# Mutating a minibinder against TerB

A leucine in a short target loop stands out at this site, touched by five side chains of the starting binder. The target is the tellurite resistance protein TerB from Azohydromonas, and the binder is a 79-residue helical miniprotein.

Target sequence: MSTDRDTDTPEAMARLIALLIVADTKLDPRELAMLDELDAFGRIGIERTEFMRVASELCEELGERLQQRPWLTLSERALIEAELQTVRDPARRRLVARLGAAVITADGRVQDSERVLFDHLLLRWGLTRADVSQAVREDGAGRAS

Starting binder: MKKKLKKLLKKFFKKFFKNKYEEVGDDDDDEEELEEEFEKVYNSDEMKEFLDQYEEYFDDPAMIKFLFLKFLLIYFIKR

This is the structural model for those sequences.
């Protein structure tokens, strides 16, 4: 049946944000606290509990890949490439990128692995660091719903 | 009590490593290996830090599941 569930959906956005959280290889609850502070769940249209379910499913999927290919790393661009095509709306792309940037810098530092994946996301979506650190004027996410 | 948490984490651990396949009762050797691997992880210094650092989240099953699964990914990437 349709891939509408898989493209430009709250789950698709949630999976990308969760992938960035997982790729940073840190166990820091401030990343999740940052999502709450930004009202990320409301902006992407997903409940917090459902976001956690999506994130856990992603971890299980990545765990399966690591078991099959133990030399694979979480920073590998192939891990995110298929997911990048599930969010195509420019406004949603900017929202995901802004939330992702906030999450990966929540503790004041960006790990090499999360930087590689995040920079790849920006490149593939034609966004710059300036686009993701900009003012409140594009906080109109969800106005098309 | 940590026994209740340990049982929950073991459940997450087993699912994490058993794919999505059903267990059909051919699990004598596989189950023993999973139990040994879980005990190794659970008794590690990394796990001790995890339990201490995230104690306040242990009453949120969705949160602790995600945090533990992420912990497992990090734990096994280091190896």

That leucine is target L27. Binder helix 4 lies against its loop and the neighboring helices, flanked by binder helices 1 and 3. All structures and changes in binding here are predicted, not measured. Each variant mutates the baseline, meaning the best binder so far.

## Q53->M and L67->I

Binder Q53, in helix 3, has no stable contact, and L67, in helix 4, grazes target L27. This variant is predicted to bind more tightly than the starting design and becomes the baseline. M53 rests against target L27 and P29, although binder Y54 loses a hydrogen bond and Y57 some packing. Methionine probably suits this nonpolar patch better than glutamine, but its effect isn't isolated.

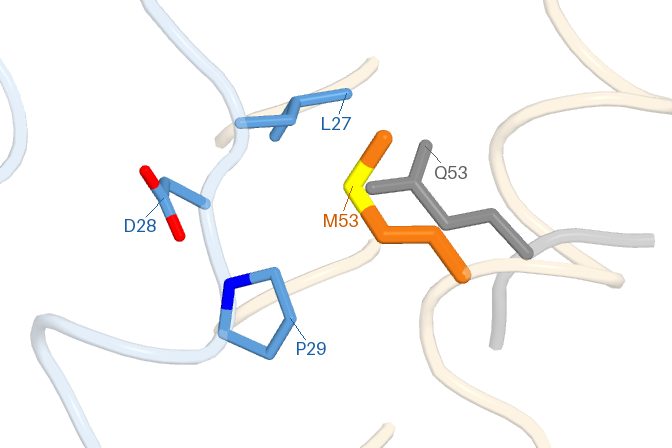
Q53->M near target L27, D28 and P29, with the old side chain gray, the new one orange and target residues blue. Throughout, dashed lines are the polar contacts of just the one model drawn; the discussion ignores those that don't recur across predictions.

## A62->D and L73->F

In helix 4, A62 contacts target T49 and M52, while L73 contacts target C59 and L62. With both mutations in place, predicted binding is worse. D62 keeps only M52, and F73 shifts to target V22, L62 and L66. Either a charge beside methionine or the bulkier ring could be responsible.

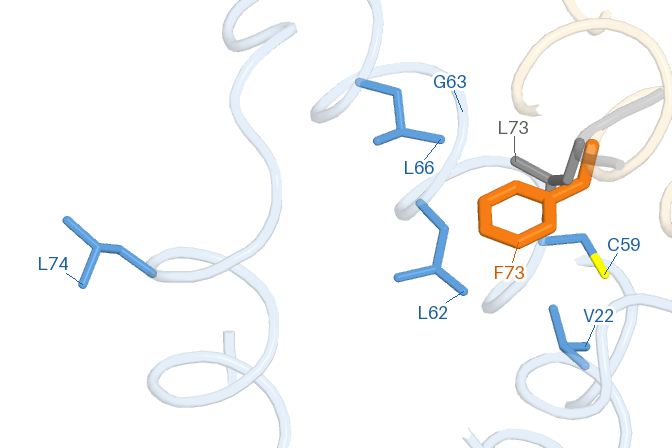
L73->F among target V22, C59, L62 and L66.

## K15->R and K65->D

K15, in helix 1, brushes target E60, while K65, in helix 4, forms a salt bridge with it and touches target S56. Here's the deal: modelled binding is far worse. R15 gains a bridge to E60, but D65 only grazes S56, and binder L69 loses E60. Putting a carboxylate near that glutamate likely turns attraction into repulsion.

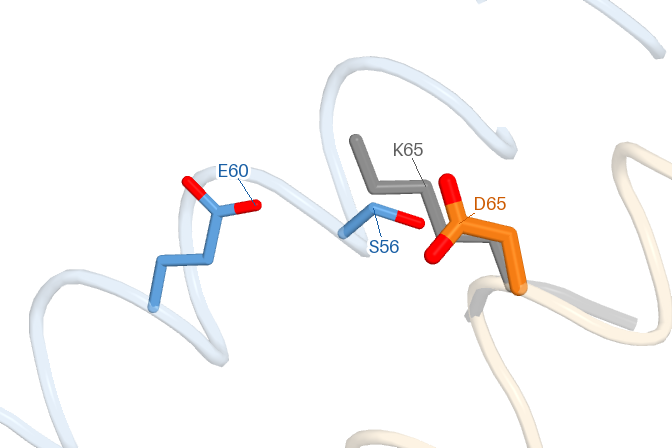
K65->D beside target S56 and E60.

## F17->L and L73->F

F17, in helix 1, lies against target Q67, and L73 against target C59 and L62. This variant is expected to bind less tightly than the baseline. L17 hardly reaches Q67, while F73 touches more target residues but again leaves C59. Two setbacks with phenylalanine suggest that fit matters more than size here, though neither tests it alone.

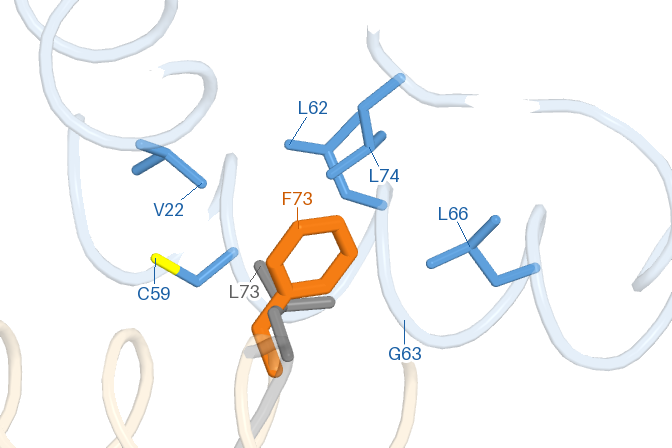
L73->F with target V22, C59, L62, G63, L66 and L74.

## K70->M and L73->A

K70, in helix 4, forms salt bridges with target D24 and E31, hydrogen-bonds to the backbones of I21 and K26, and lies along I21, V22 and L27. L73 covers target C59 and L62. With both replaced, predicted binding falls sharply. M70 makes only nonpolar contacts, A73 keeps just C59, and contacts shift elsewhere. Methionine can mimic lysine's hydrocarbon stem but not its charged tip, probably a major loss.

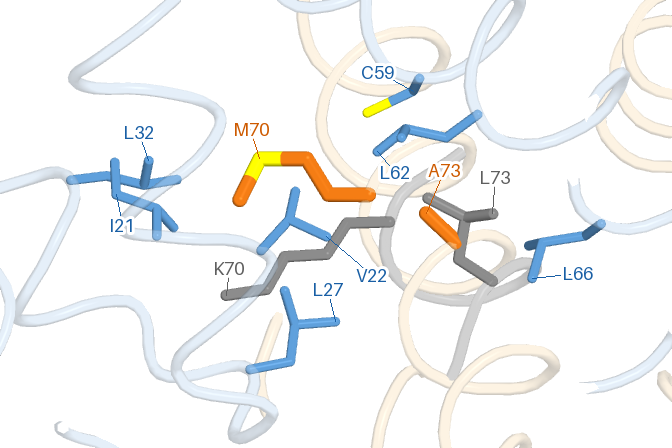
K70->M and L73->A near target I21, V22, L27, C59 and L62.

## F16->Y and L73->P

F16, in helix 1, touches target E60 and G63 and makes a backbone hydrogen bond to Q67. L73 sits on target C59 and L62. The upshot is much weaker predicted binding. Y16 retains only G63, P73 has no lasting contact, and binder I77 loses target L66 and L74. Proline likely distorts helix 4, though the tyrosine may contribute.

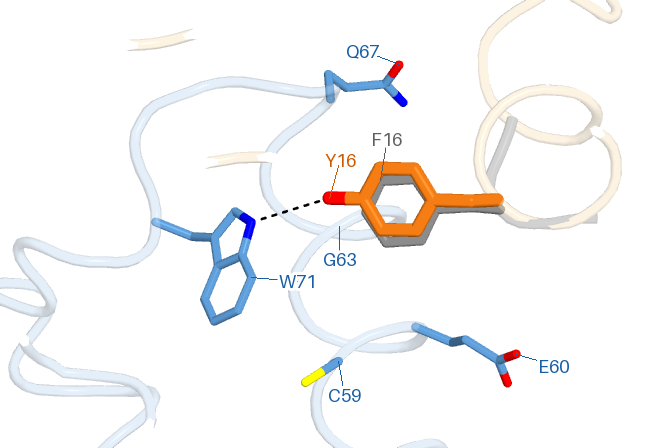
F16->Y near target E60, G63 and Q67.

## K15->H and Y54->S

K15 skims target E60. Y54, in helix 3, covers target L27, P29 and L32 and hydrogen-bonds to the D28 backbone. The variant is predicted to bind about as well as the baseline, which stays. H15 still skims E60, while S54 loses all of tyrosine's contacts. The contacts don't explain why that costs so little.

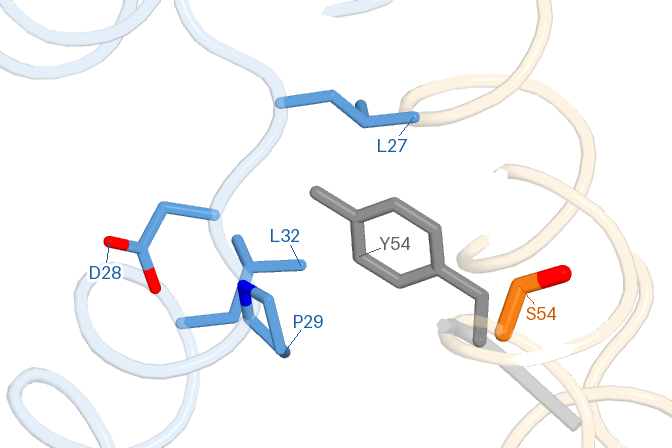
Y54->S beside target L27, D28, P29 and L32.

## K15->A and N19->H

In helix 1, K15 lightly touches target E60, and N19 hydrogen-bonds to target E64. With these mutations, computed binding is about the same, and neither is kept. A15 makes no stable contact, and H19 touches E64 without the hydrogen bond. These polar contacts may be worth little because water competes for them.

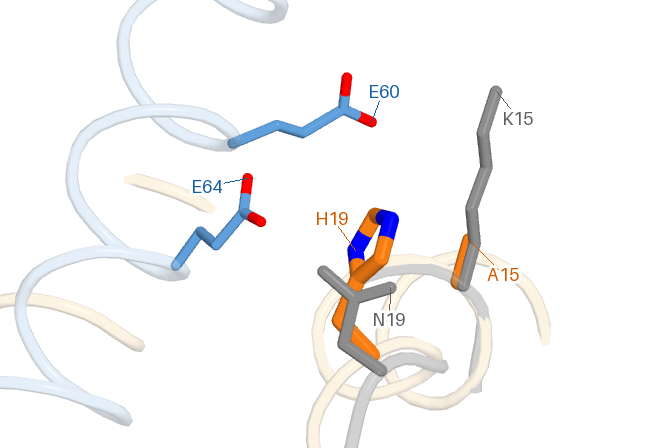
N19->H and K15->A near target E60 and E64.

## K65->R and K70->M

K65 pairs with target E60, and K70 with target D24 and E31. This time the prediction is far worse binding. The binder can't be placed reliably, so there are no new contacts to read. Arginine preserves the charge at 65, making the neutralized position 70 the likelier cause.

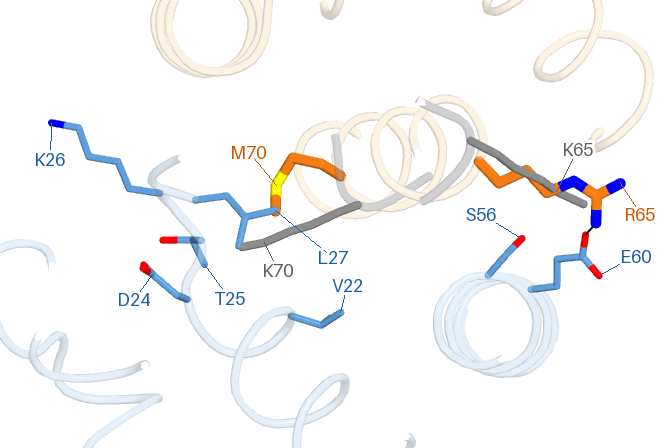
K70->M and K65->R with target D24, K26, L27, S56 and E60.

## I67->V and L73->T

I67 grazes target L27 and L32, and L73 rests on target C59 and L62. Expect this variant to bind less tightly than the baseline. V67 keeps the same light contacts, whereas T73 only brushes target V22, C59 and L66. Threonine is probably too short and polar for this patch, and both new residues are modest helix formers.

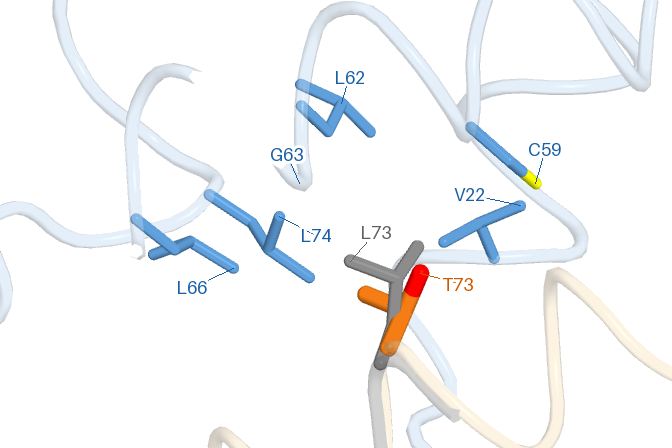
L73->T among target V22, C59, L62 and L66.

## F50->Q and Y54->W

In helix 3, F50 just reaches target L27, while Y54 spans target L27, D28, P29 and L32. With this pair in place, modelled binding is worse. Q50 settles against L27, W54 has no stable contact, and binder M53, K70 and I74 each lose some packing. Since S54 also loses its contacts without a penalty, tryptophan's bulk or the removal of F50 seems a better explanation.

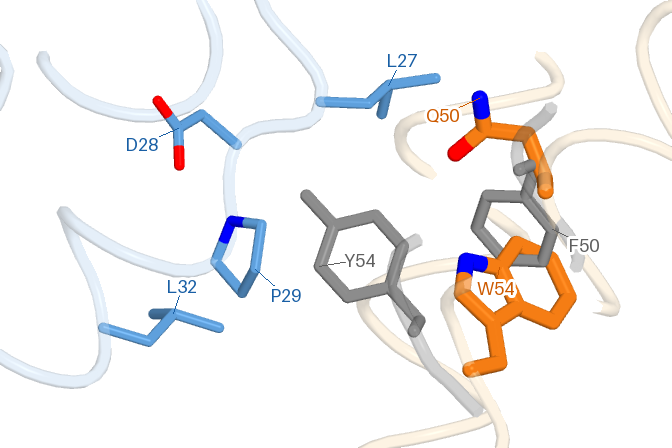
Y54->W and F50->Q near target L27, D28, P29 and L32.

## F66->I and K70->R

F66, in helix 4, nestles among target I21, V22, M52, A55 and C59, and K70 holds target D24 and E31. Here's how it goes: predicted binding is much worse. No trustworthy bound arrangement emerges. Isoleucine may underfill the pocket, or arginine's broad tip may not fit where lysine's does; the two can't be separated.

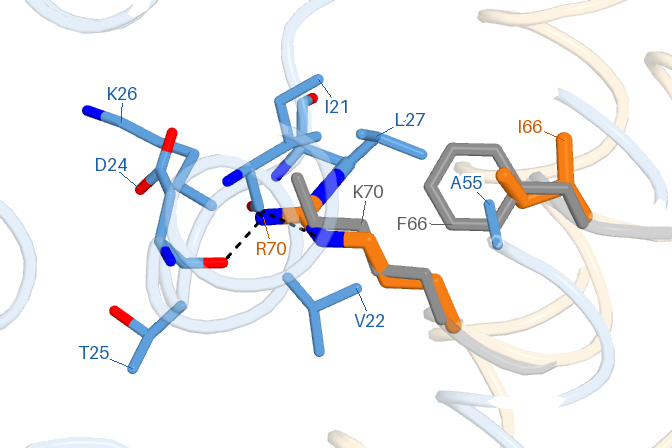
K70->R and F66->I with target I21, V22, D24, K26 and A55.

## A62->G and L69->G

Along helix 4, A62 meets target T49 and M52, and L69 meets target S56, C59 and E60. The variant is predicted to bind more weakly than the baseline. Both glycines hardly touch the target, binder K65 loses its salt bridge, and binder F66 loses its backbone hydrogen bond to S56. Lost packing and a floppier helix are both plausible causes.

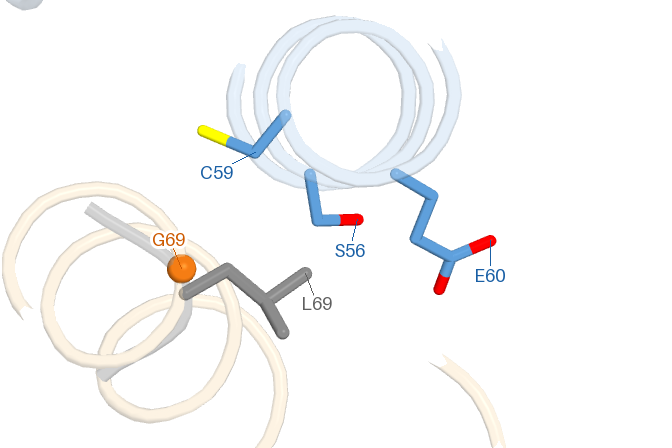
L69->G beside target S56, C59 and E60.

## Y57->T and K78->N

Y57, in helix 3, brushes target P29, L32, A33 and R48, while K78, in helix 4, brushes target T25. With both mutated, expected binding is about unchanged, and the baseline stays. Neither replacement holds a contact, and binder F50 settles onto target L27. The original glancing contacts probably contribute little.

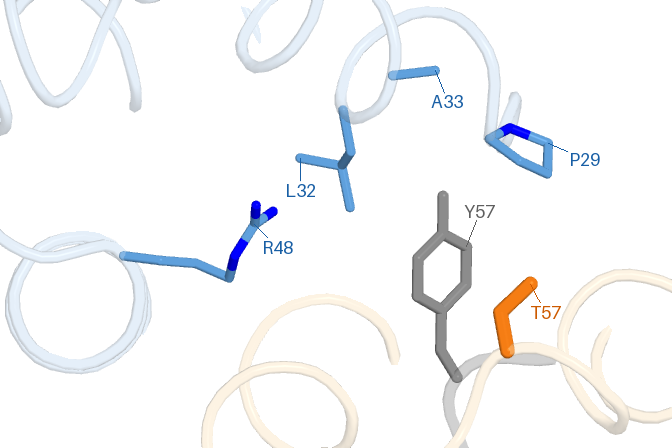
Y57->T near target P29, L32, A33 and R48.

## K15->H and K70->M

K15 grazes target E60, while K70 links target D24, E31 and the nearby backbone. The short version: computed binding is far worse. There is no dependable placement of the binder. Because K15->H is tolerated alongside Y54->S, this points strongly to the loss of K70.

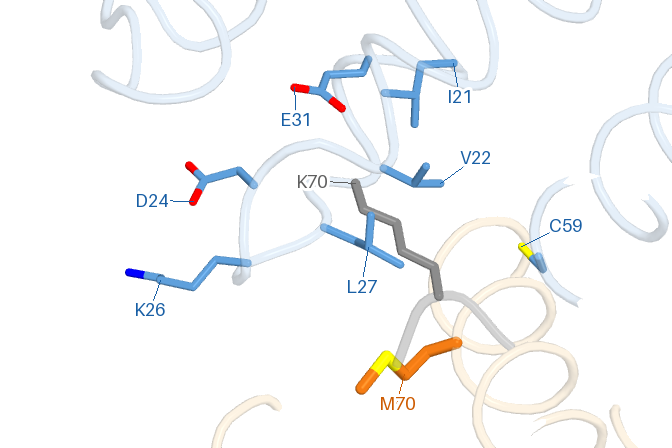
K70->M among target I21, D24, K26, L27 and E31.

## M63->T and I77->Q

At opposite ends of helix 4, M63 touches target L32 and M52, and I77 touches target L66 and L74. This variant is expected to bind more tightly and becomes the baseline. T63 keeps M52 and adds a hydrogen bond to target R48. Q77 has no stable contact, and binder F16 loses its bond to target Q67. The new hydroxyl may supply the gain, but I77->Q could share the credit.

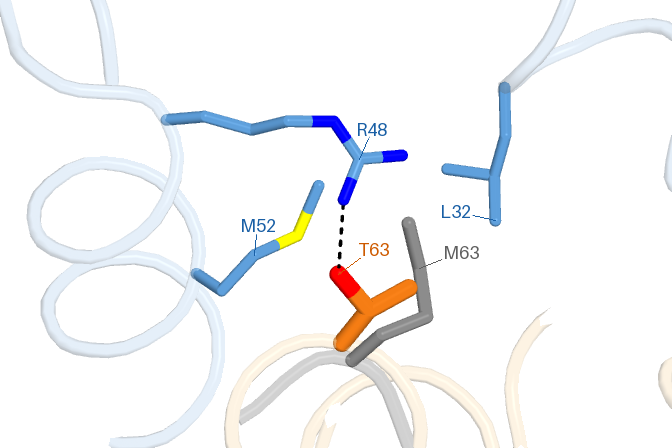
M63->T beside target L32, R48 and M52.

## F17->M and T63->M

F17 now only skims target Q67, and T63 bonds to target R48 and touches M52. With these mutations in place, predicted binding is worse. M17 has no lasting contact, and M63 regains target L32 but lacks the hydrogen bond, while binder I67 loses L32. This supports threonine at 63, although F17->M clouds the comparison.

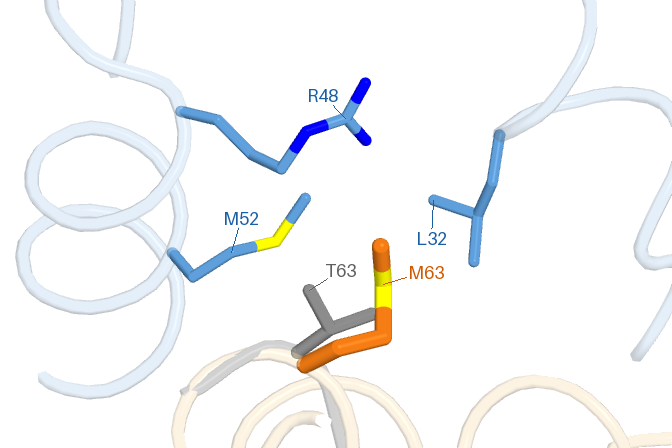
T63->M beside target L32, R48 and M52.

## I67->L and F76->Y

In helix 4, I67 rests on target L32, and F76 has no regular target partner. Here's the deal: predicted binding is about the same, so the baseline stays. L67 keeps L32, Y76 remains unengaged, and binder Q77 gains a hydrogen bond to the target L72 backbone. Position 67 seems to accept either isomer, hinting that Q53->M drives the first gain.

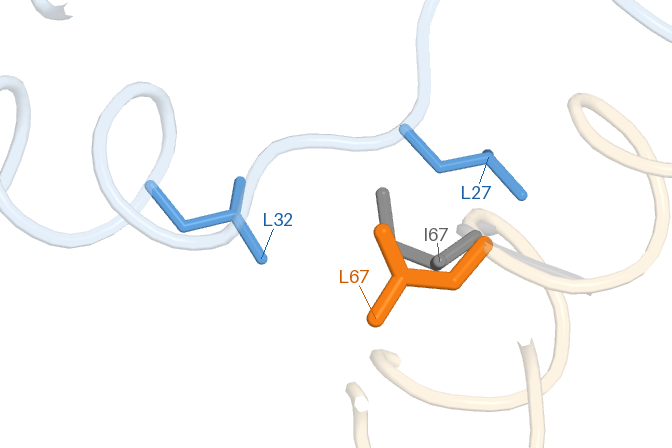
I67->L near target L27 and L32.

## The design with Q53->M, L67->I, M63->T and I77->Q

The best design carries these four mutations. It is predicted to bind far better than the starting binder, with a confidently modelled interface.

Final binder: MKKKLKKLLKKFFKKFFKNKYEEVGDDDDDEEELEEEFEKVYNSDEMKEFLDMYEEYFDDPATIKFIFLKFLLIYFQKR

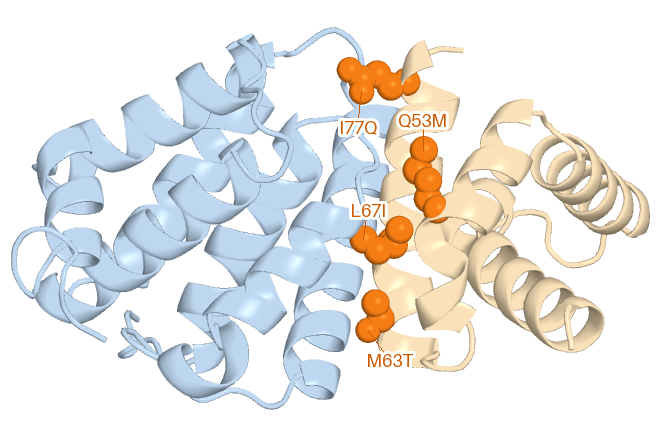
The final complex, with the target pale blue, the binder pale orange and side chains that differ from the start as orange spheres.

So what does TerB want? The predictions favor an intact helix 4 with lysine at 70, its charged tip meeting target D24, E31 and nearby backbone carbonyls. Around it, they favor binder F66 in the nonpolar pocket, leucines at 69 and 73 against target C59, and a positive residue at 65 facing target E60. Methionine at 53 over target L27 and P29, and threonine at 63 beside target R48, appear helpful. All these assignments are inferred from paired mutations.

Binder positions 15, 19, 57, 76 and 78 look more forgiving, and 54 tolerates serine. The predictions argue against replacing K70, putting an acid at 65, introducing glycine or proline along the contact face of helix 4, or making position 73 larger, smaller or polar.